The target is a hemerythrin-like domain-containing protein from Gallionella sp.

Target sequence: MKLTWSKQLSVGNATLDAEHQHIFKLVNEVDGAIKVKQVPRFLDALKRLTDTSRLHFANEAGIARAINYRFDQHNLEHQYILNEMQIIEEELIALQGKWSESVVEHYFQFLSTWAVDHIDQDDMKMKVTLKTFPYDFQPNLIEGF

Starting minibinder sequence: SYEEVVREAIESFRKLSPEKRFRARKLFLAYWRAHRAAQDGGDPRAAFLARILEEKLLRIMRQ

Computed backbone of the complex, before any changes:
Amino acid sequence: MKLTWSKQLSVGNATLDAEHQHIFKLVNEVDGAIKVKQVPRFLDALKRLTDTSRLHFANEAGIARAINYRFDQHNLEHQYILNEMQIIEEELIALQGKWSESVVEHYFQFLSTWAVDHIDQDDMKMKVTLKTFPYDFQPNLIEGF
Amino acid sequence: SYEEVVREAIESFRKLSPEKRFRARKLFLAYWRAHRAAQDGGDPRAAFLARILEEKLLRIMRQ
Repeated sequence: MKLTWSKQLSVGNATLDAEHQHIFKLVNEVDGAIKVKQVPRFLDALKRLTDTSRLHFANEAGIARAINYRFDQHNLEHQYILNEMQIIEEELIALQGKWSESVVEHYFQFLSTWAVDHIDQDDMKMKVTLKTFPYDFQPNLIEGF
Repeated sequence: SYEEVVREAIESFRKLSPEKRFRARKLFLAYWRAHRAAQDGGDPRAAFLARILEEKLLRIMRQ
């Protein structure tokens, strides 16, 4: 079953919503590559998911700061998920495409559950404040100064 | 504490057997959700569940 972003998951900010949609797309790409046992495809998709997630965490923190939302960034939680993405990469390489349906389902459930929970448990809390800003609000729009 | 559990997961999950790592990974997401629910609403059911999941996670990580 593919992970689908819908309007109900909007947090009221264009950048964060776009990054969430991109993360969902990449989770689905990892799942697709695992299901067809194409190791190079899964490595590429997982690398892009990791990079997109890292950027998302940075943008999320910047937006929270710019709107004066008290956002105690749980750096250890972000470190955990990025570390787990690396471990999953190592596990899949070691399995050399010889994995069962239950392994495929395990990775998809983990990544998709994390992606949804990150929105629901962390980013969605900013929505009340973000609604008082333009949907396309971005911090640091002034270059240099 | 929550921070100690997360730090231990970062340091230990790679060292676990594949079966233990798969279980620990699932438990961690449930623990994360329960911790957030307890933190946000002070729900005693979420706090109790988080404590149970923490104990299970620590047991797996420290075997």

All structures and all shifts in binding described here are computed predictions, unconfirmed by experiment.

## Candidate 1: R14M+R25H

Binder R14, in helix 1, packs against target I87 and forms a salt bridge with E90. Binder R25, in helix 2, bridges to target E84 and E91 and contacts H106 and F110. By the model, this candidate is less likely to bind, so the starting design remains the template, the basis for further replacements.

M14 still meets target I87, while H25 hydrogen-bonds to E84 and H106, but the salt bridges of both arginines disappear. Losing positive charge beside these glutamates may be the cost, though neither replacement is isolated.

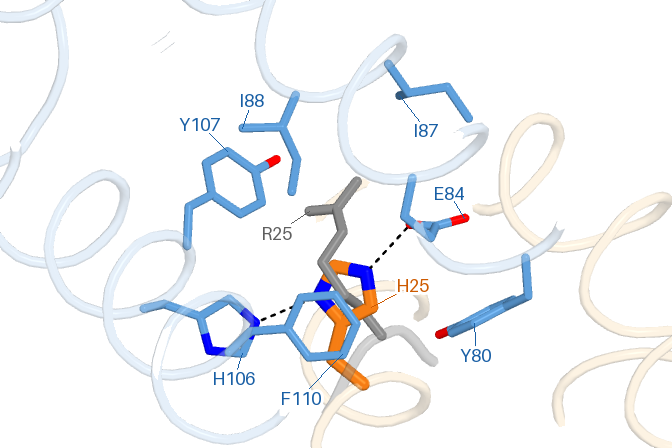
R25H near target E84, H106 and F110, with the old side chain gray, the new one orange and target residues blue. Dashes in these pictures mark polar contacts in a single prediction; a bond that most other predictions lack is treated as absent in the text.

## Candidate 2: E3S+F13Y+R21K

In the template, E3 lies against target L76, F13 against Y80 and E84, and R21 against I87 and E91, its salt-bridge partner. The model finds this candidate far less likely to bind, and it is dropped.

S3 only grazes target L76, Y13 adds I87, and K21 retains the salt bridge without the packing. Binder I10 and R25 also lose hydrogen bonds to target N83 and H106, respectively, suggesting a disturbed fit beyond the replaced sites.

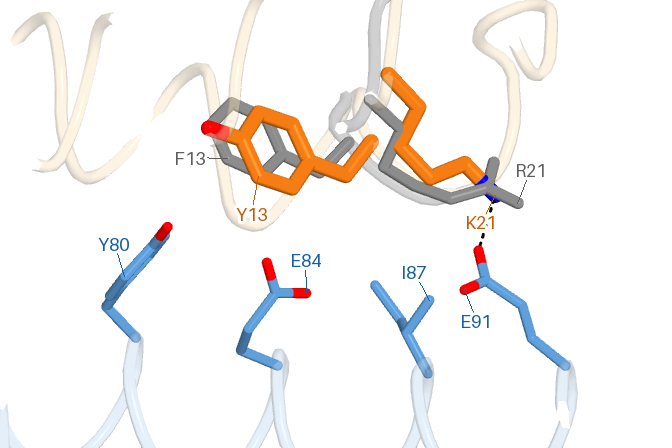
F13Y and R21K with target Y80, E84, I87 and E91.

## Candidate 3: R25F+K26S+F28W

Along helix 2, R25 pairs with target E84 and E91, K26 touches H106, and F28 rests on Y80. Binding becomes much less likely in the model, and the template stands.

No reliable pose emerges. Phenylalanine cannot supply the polar bonds of R25, and tryptophan might crowd target Y80, but both explanations are conjecture.

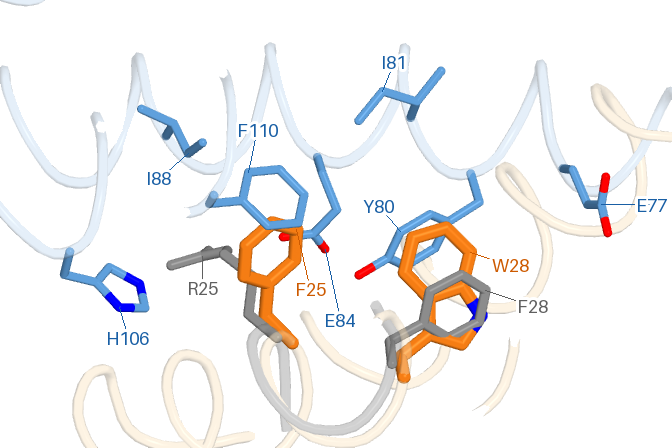
R25F and F28W laid onto the template's pose, near target Y80, E84 and F110.

## Candidate 4: W32M

Binder W32, in helix 2, packs against target W114. With methionine here, the design is more likely to bind, by the model, and becomes the template.

M32 contacts target E77 and Y80 instead, and binder R36 no longer sits close to the like charge of target K125. A slimmer, flexible side chain probably settles against Y80 more easily than the rigid indole.

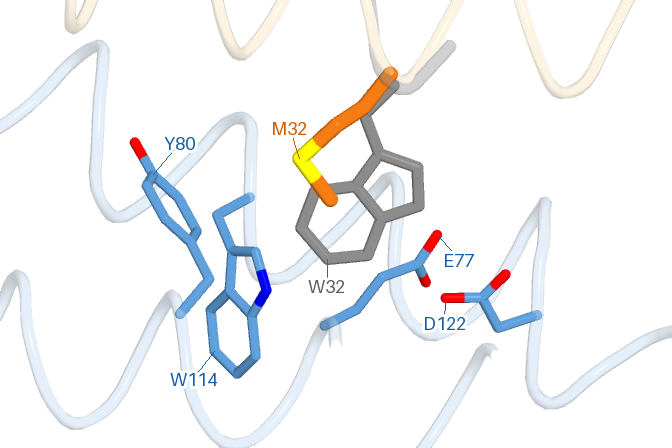
W32M among target E77, Y80 and W114.

## Candidate 5: F28V

Binder F28 rests on the ring of target Y80. The modelled likelihood of binding hardly moves, and the replacement is not kept.

V28 still reaches target Y80, although binder F13 loses its contact there. A small hydrophobic side chain seems sufficient at position 28.

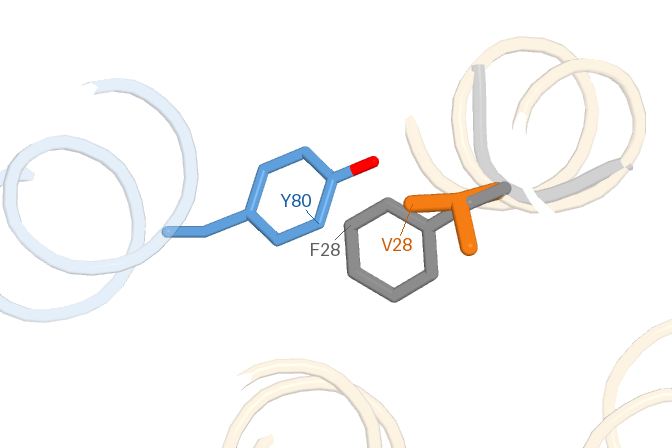
F28V beside target Y80.

## Candidate 6: E3M+F13S

In helix 1, E3 touches target L76, and F13 lies against Y80 and E84. The model rates this pair more likely to bind, and both replacements join W32M in the template.

M3 spans target D72 and L76, while S13 hydrogen-bonds to E84. Binder R25 gains packing on target I88, and R21 loses its packing on E91. Methionine plausibly suits the leucine better than a charged residue does, and a hydroxyl suits the carboxylate better than a phenyl ring, but their contributions cannot be separated.

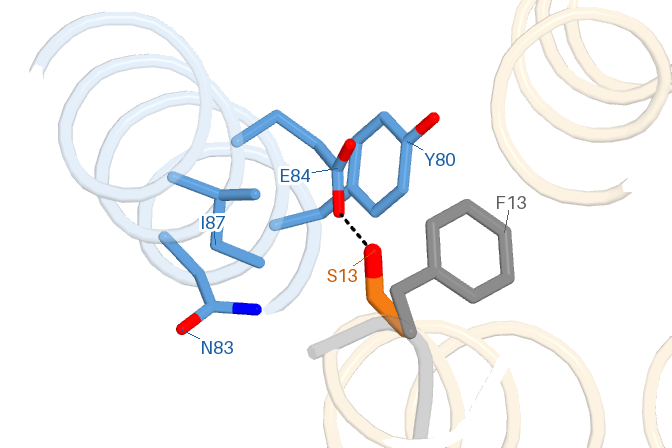
F13S with target Y80, N83, E84 and I87.

## Candidate 7: R21Y+L29T

Binder R21 touches target I87 and pairs with E91, while binder L29 nestles against F110, T113 and W114. This candidate is far less likely to bind, by the model, and is set aside.

Its placement on the target is uncertain. Tyrosine removes a positive charge, and threonine offers less hydrophobic surface and favors helices less than leucine; either could matter.

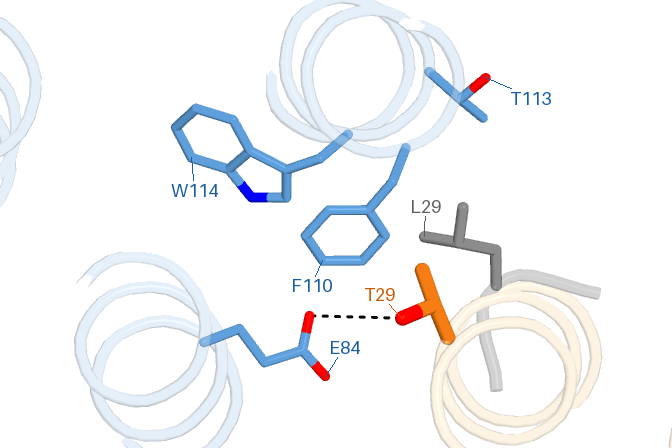
L29T near target F110, T113 and W114.

## Candidate 8: F22L

Binder F22, early in helix 2, contacts target V103, H106 and Y107. Leucine leaves the design about as likely to bind in the model, so the template is retained.

L22 touches only target H106, which suggests that the ring's wider reach adds little.

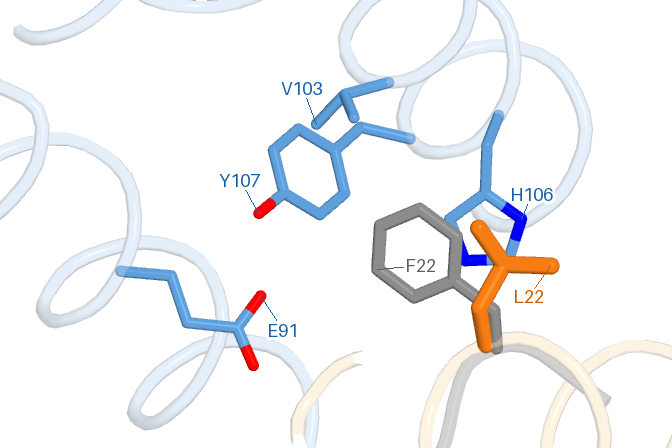
F22L with target V103, H106 and Y107.

## Candidate 9: F28L

The ring of binder F28, which meets target Y80, now gives way to leucine. The model sees essentially no change in the chance of binding, and F28 stays.

L28 preserves the contact, as valine does, so aromatic stacking appears unnecessary here.

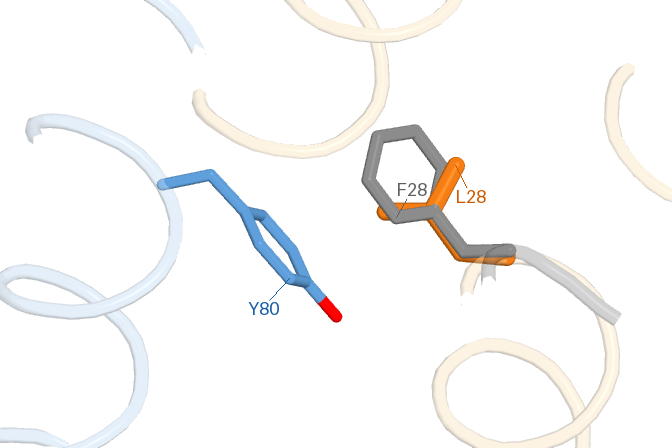
F28L beside target Y80.

## Candidate 10: D40N

Binder D40, further along helix 2, forms a salt bridge with target K125. Binding is predicted to be about equally likely, and the template is unchanged.

The neutral N40 merely brushes target Q121 and K125. This ion pair at the edge of the interface probably contributes little, perhaps because water competes for both charges.

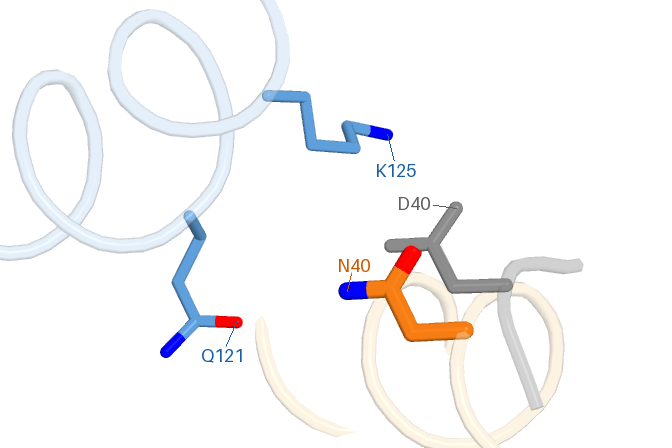
D40N near target Q121 and K125.

## Candidate 11: R7M+R21K+F22M

Binder R7 leans on target L76, R21 engages I87 and E91, and F22 covers V103, H106 and Y107. By the model, the combination is much less likely to bind, and it is discarded.

The binder finds no dependable orientation. R21K also appears in candidate 2, hinting that lysine's charge cannot stand in for arginine's longer side chain and broad guanidinium group, although other replacements accompany it both times.

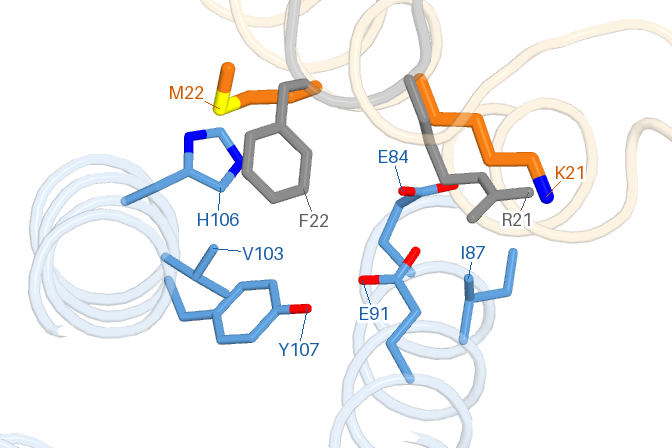
F22M and R21K laid onto the template's pose, near target I87, E91, H106 and Y107.

## Candidate 12: K20S+K26Q

Binder K20 has no consistent partner on the target, and K26 by now only skims target H106. The candidate is neither clearly more nor less likely to bind, by the model, and is not adopted.

S20 and Q26 are just as detached, so these charges seem dispensable.

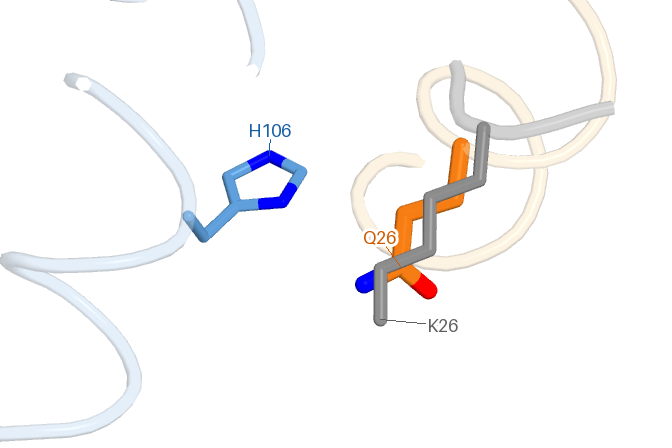
K26Q beside target H106.

## Candidate 13: R14N+F22T

Binder R14 reaches over target I87 to E90, and F22 sits against V103, H106 and Y107. The modelled chance of binding falls sharply, leaving the template in place.

The pose is too uncertain to read contacts from. Asparagine is short and uncharged, and threonine is less hydrophobic than the tolerated leucine. Together with candidate 1, this suggests that R14 matters, without isolating it.

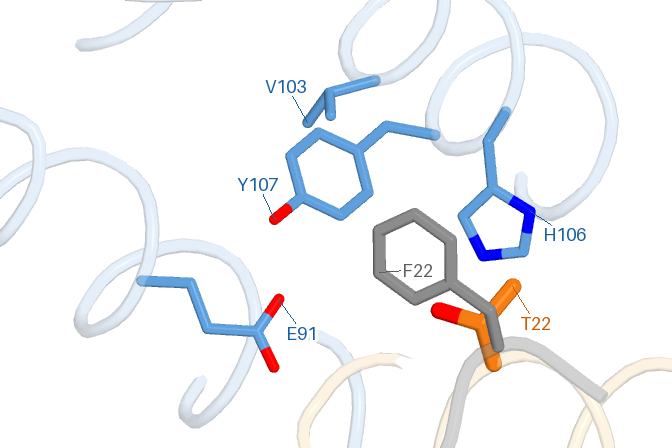
F22T laid onto the template's pose, near target V103, H106 and Y107.

## Candidate 14: S13N+F22Y+R36I

Binder S13 hydrogen-bonds to target E84, F22 contacts the patch around H106, and R36 bridges to E77 and D122 while touching Q121. The model makes this candidate far less likely to bind, and none of its replacements is kept.

No trustworthy pose is available to explain why. Isoleucine cannot form salt bridges, but the larger residue at 13 or the added hydroxyl at 22 could equally be responsible.

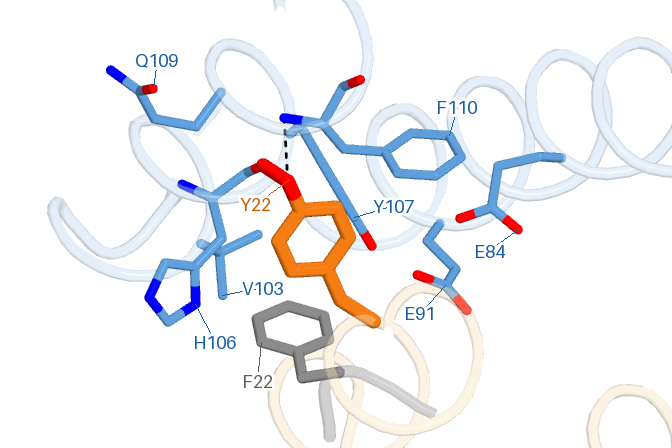
F22Y with target E91, V103, H106 and Y107.

## Candidate 15: R25N+R36V+D40F

All three binder residues form salt bridges: R25 with target E84 and E91, R36 with E77 and D122, and D40 with K125. In the model, the likelihood of binding stays roughly level, and the template carries on.

N25 hydrogen-bonds to target Y80, E84 and H106 and still packs against F110; V36 touches Q121, and F40 lies against K125. These contacts may offset the lost ion pairs. Losing the charge at 25 or 36 is therefore unlikely, alone, to explain the earlier setbacks.

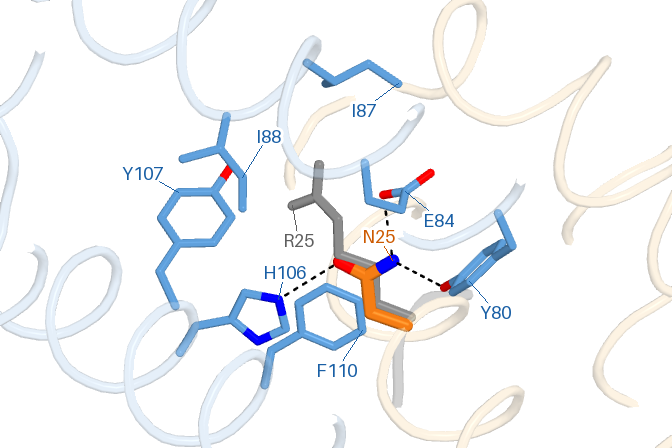
R25N among target Y80, E84, H106 and F110.

## Candidate 16: R21L+F22E+L29A

Binder R21 pairs with target E91, F22 meets V103, H106 and Y107, and L29 lies on the F110 patch. Much less likely to bind by the model, this candidate is passed over.

The complex has no well-defined arrangement. Exchanging a positive charge for a negative one near target E91 could cause repulsion, while alanine would leave F110 poorly covered.

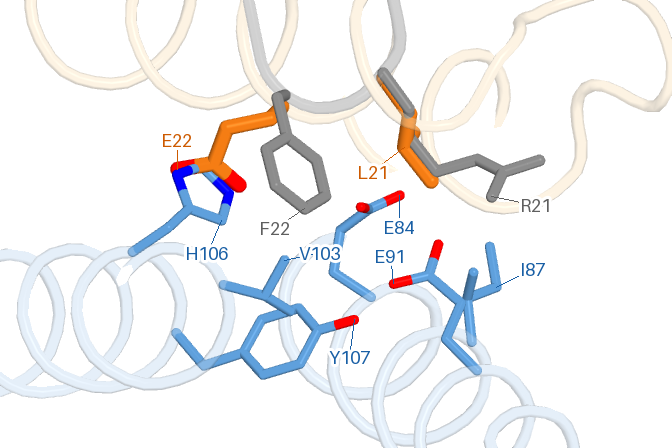
F22E and R21L laid onto the template's pose, near target E91, H106 and Y107.

## Candidate 17: P18L+F22L+F28V

Binder P18, at the start of helix 2, makes no lasting target contact; F22 touches the target's H106 patch, and F28 meets Y80. This candidate is more likely to bind, by the model, and becomes the template.

L18 now packs against target E91, L22 against H106, and V28 against Y80. Since F22L and F28V each make little difference alone, P18L is the likeliest source of the gain, though the three may act together.

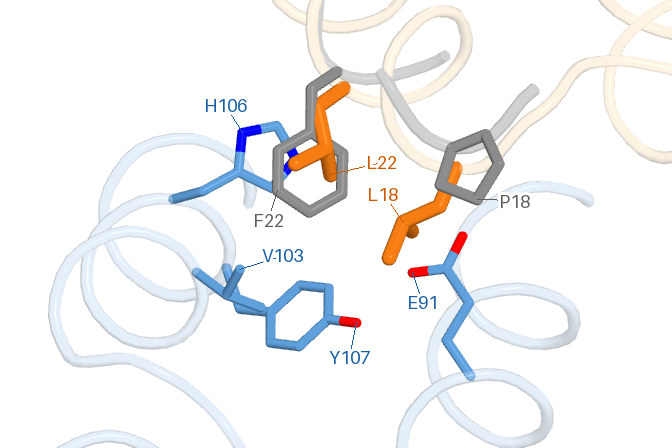
F22L and P18L with target E91, V103, H106 and Y107.

## What the predictions favor

Candidate 17 is the best design overall, carrying E3M+F13S+P18L+F22L+F28V+W32M. Its interface is confidently predicted, and by the model it is far more likely to bind than the starting design.

Final sequence: SYMEVVREAIESSRKLSLEKRLRARKLVLAYMRAHRAAQDGGDPRAAFLARILEEKLLRIMRQ

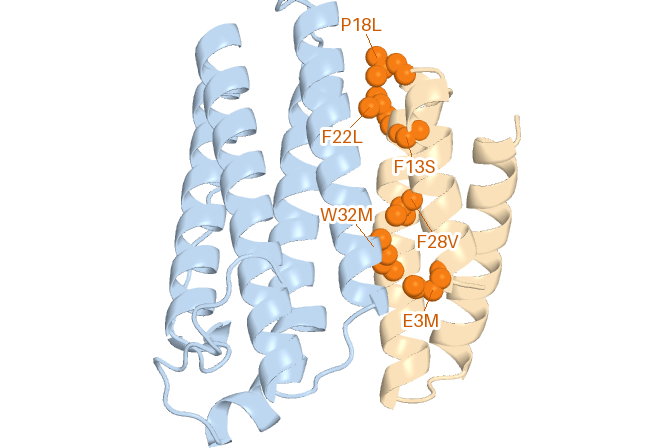
The final complex, with the target pale blue, the binder pale orange and side chains that differ from the start as orange spheres.

The predictions favor moderately sized hydrophobic side chains around target L76 and Y80. Binder M3, V6 and I10 cover the leucine, while A9, I10, V28 and M32 surround the tyrosine. Methionine is preferred to tryptophan at 32, and positions 22 and 28 need no aromatic ring. Binder L29 covers target F110 and T113, and L18 adds packing against E91.

The target's acidic stretch is best met by binder S13 at E84, R14 at E90 and R21 at E91. Binder R25 links target E84, E91 and H106, though asparagine can serve in one combination. The charges at binder positions 20, 26, 36 and 40 appear less important.

The changes to avoid are replacing R14 or R21, shrinking L29, and putting polar residues at 22. Each accompanies a lower predicted likelihood of binding, although always alongside other replacements.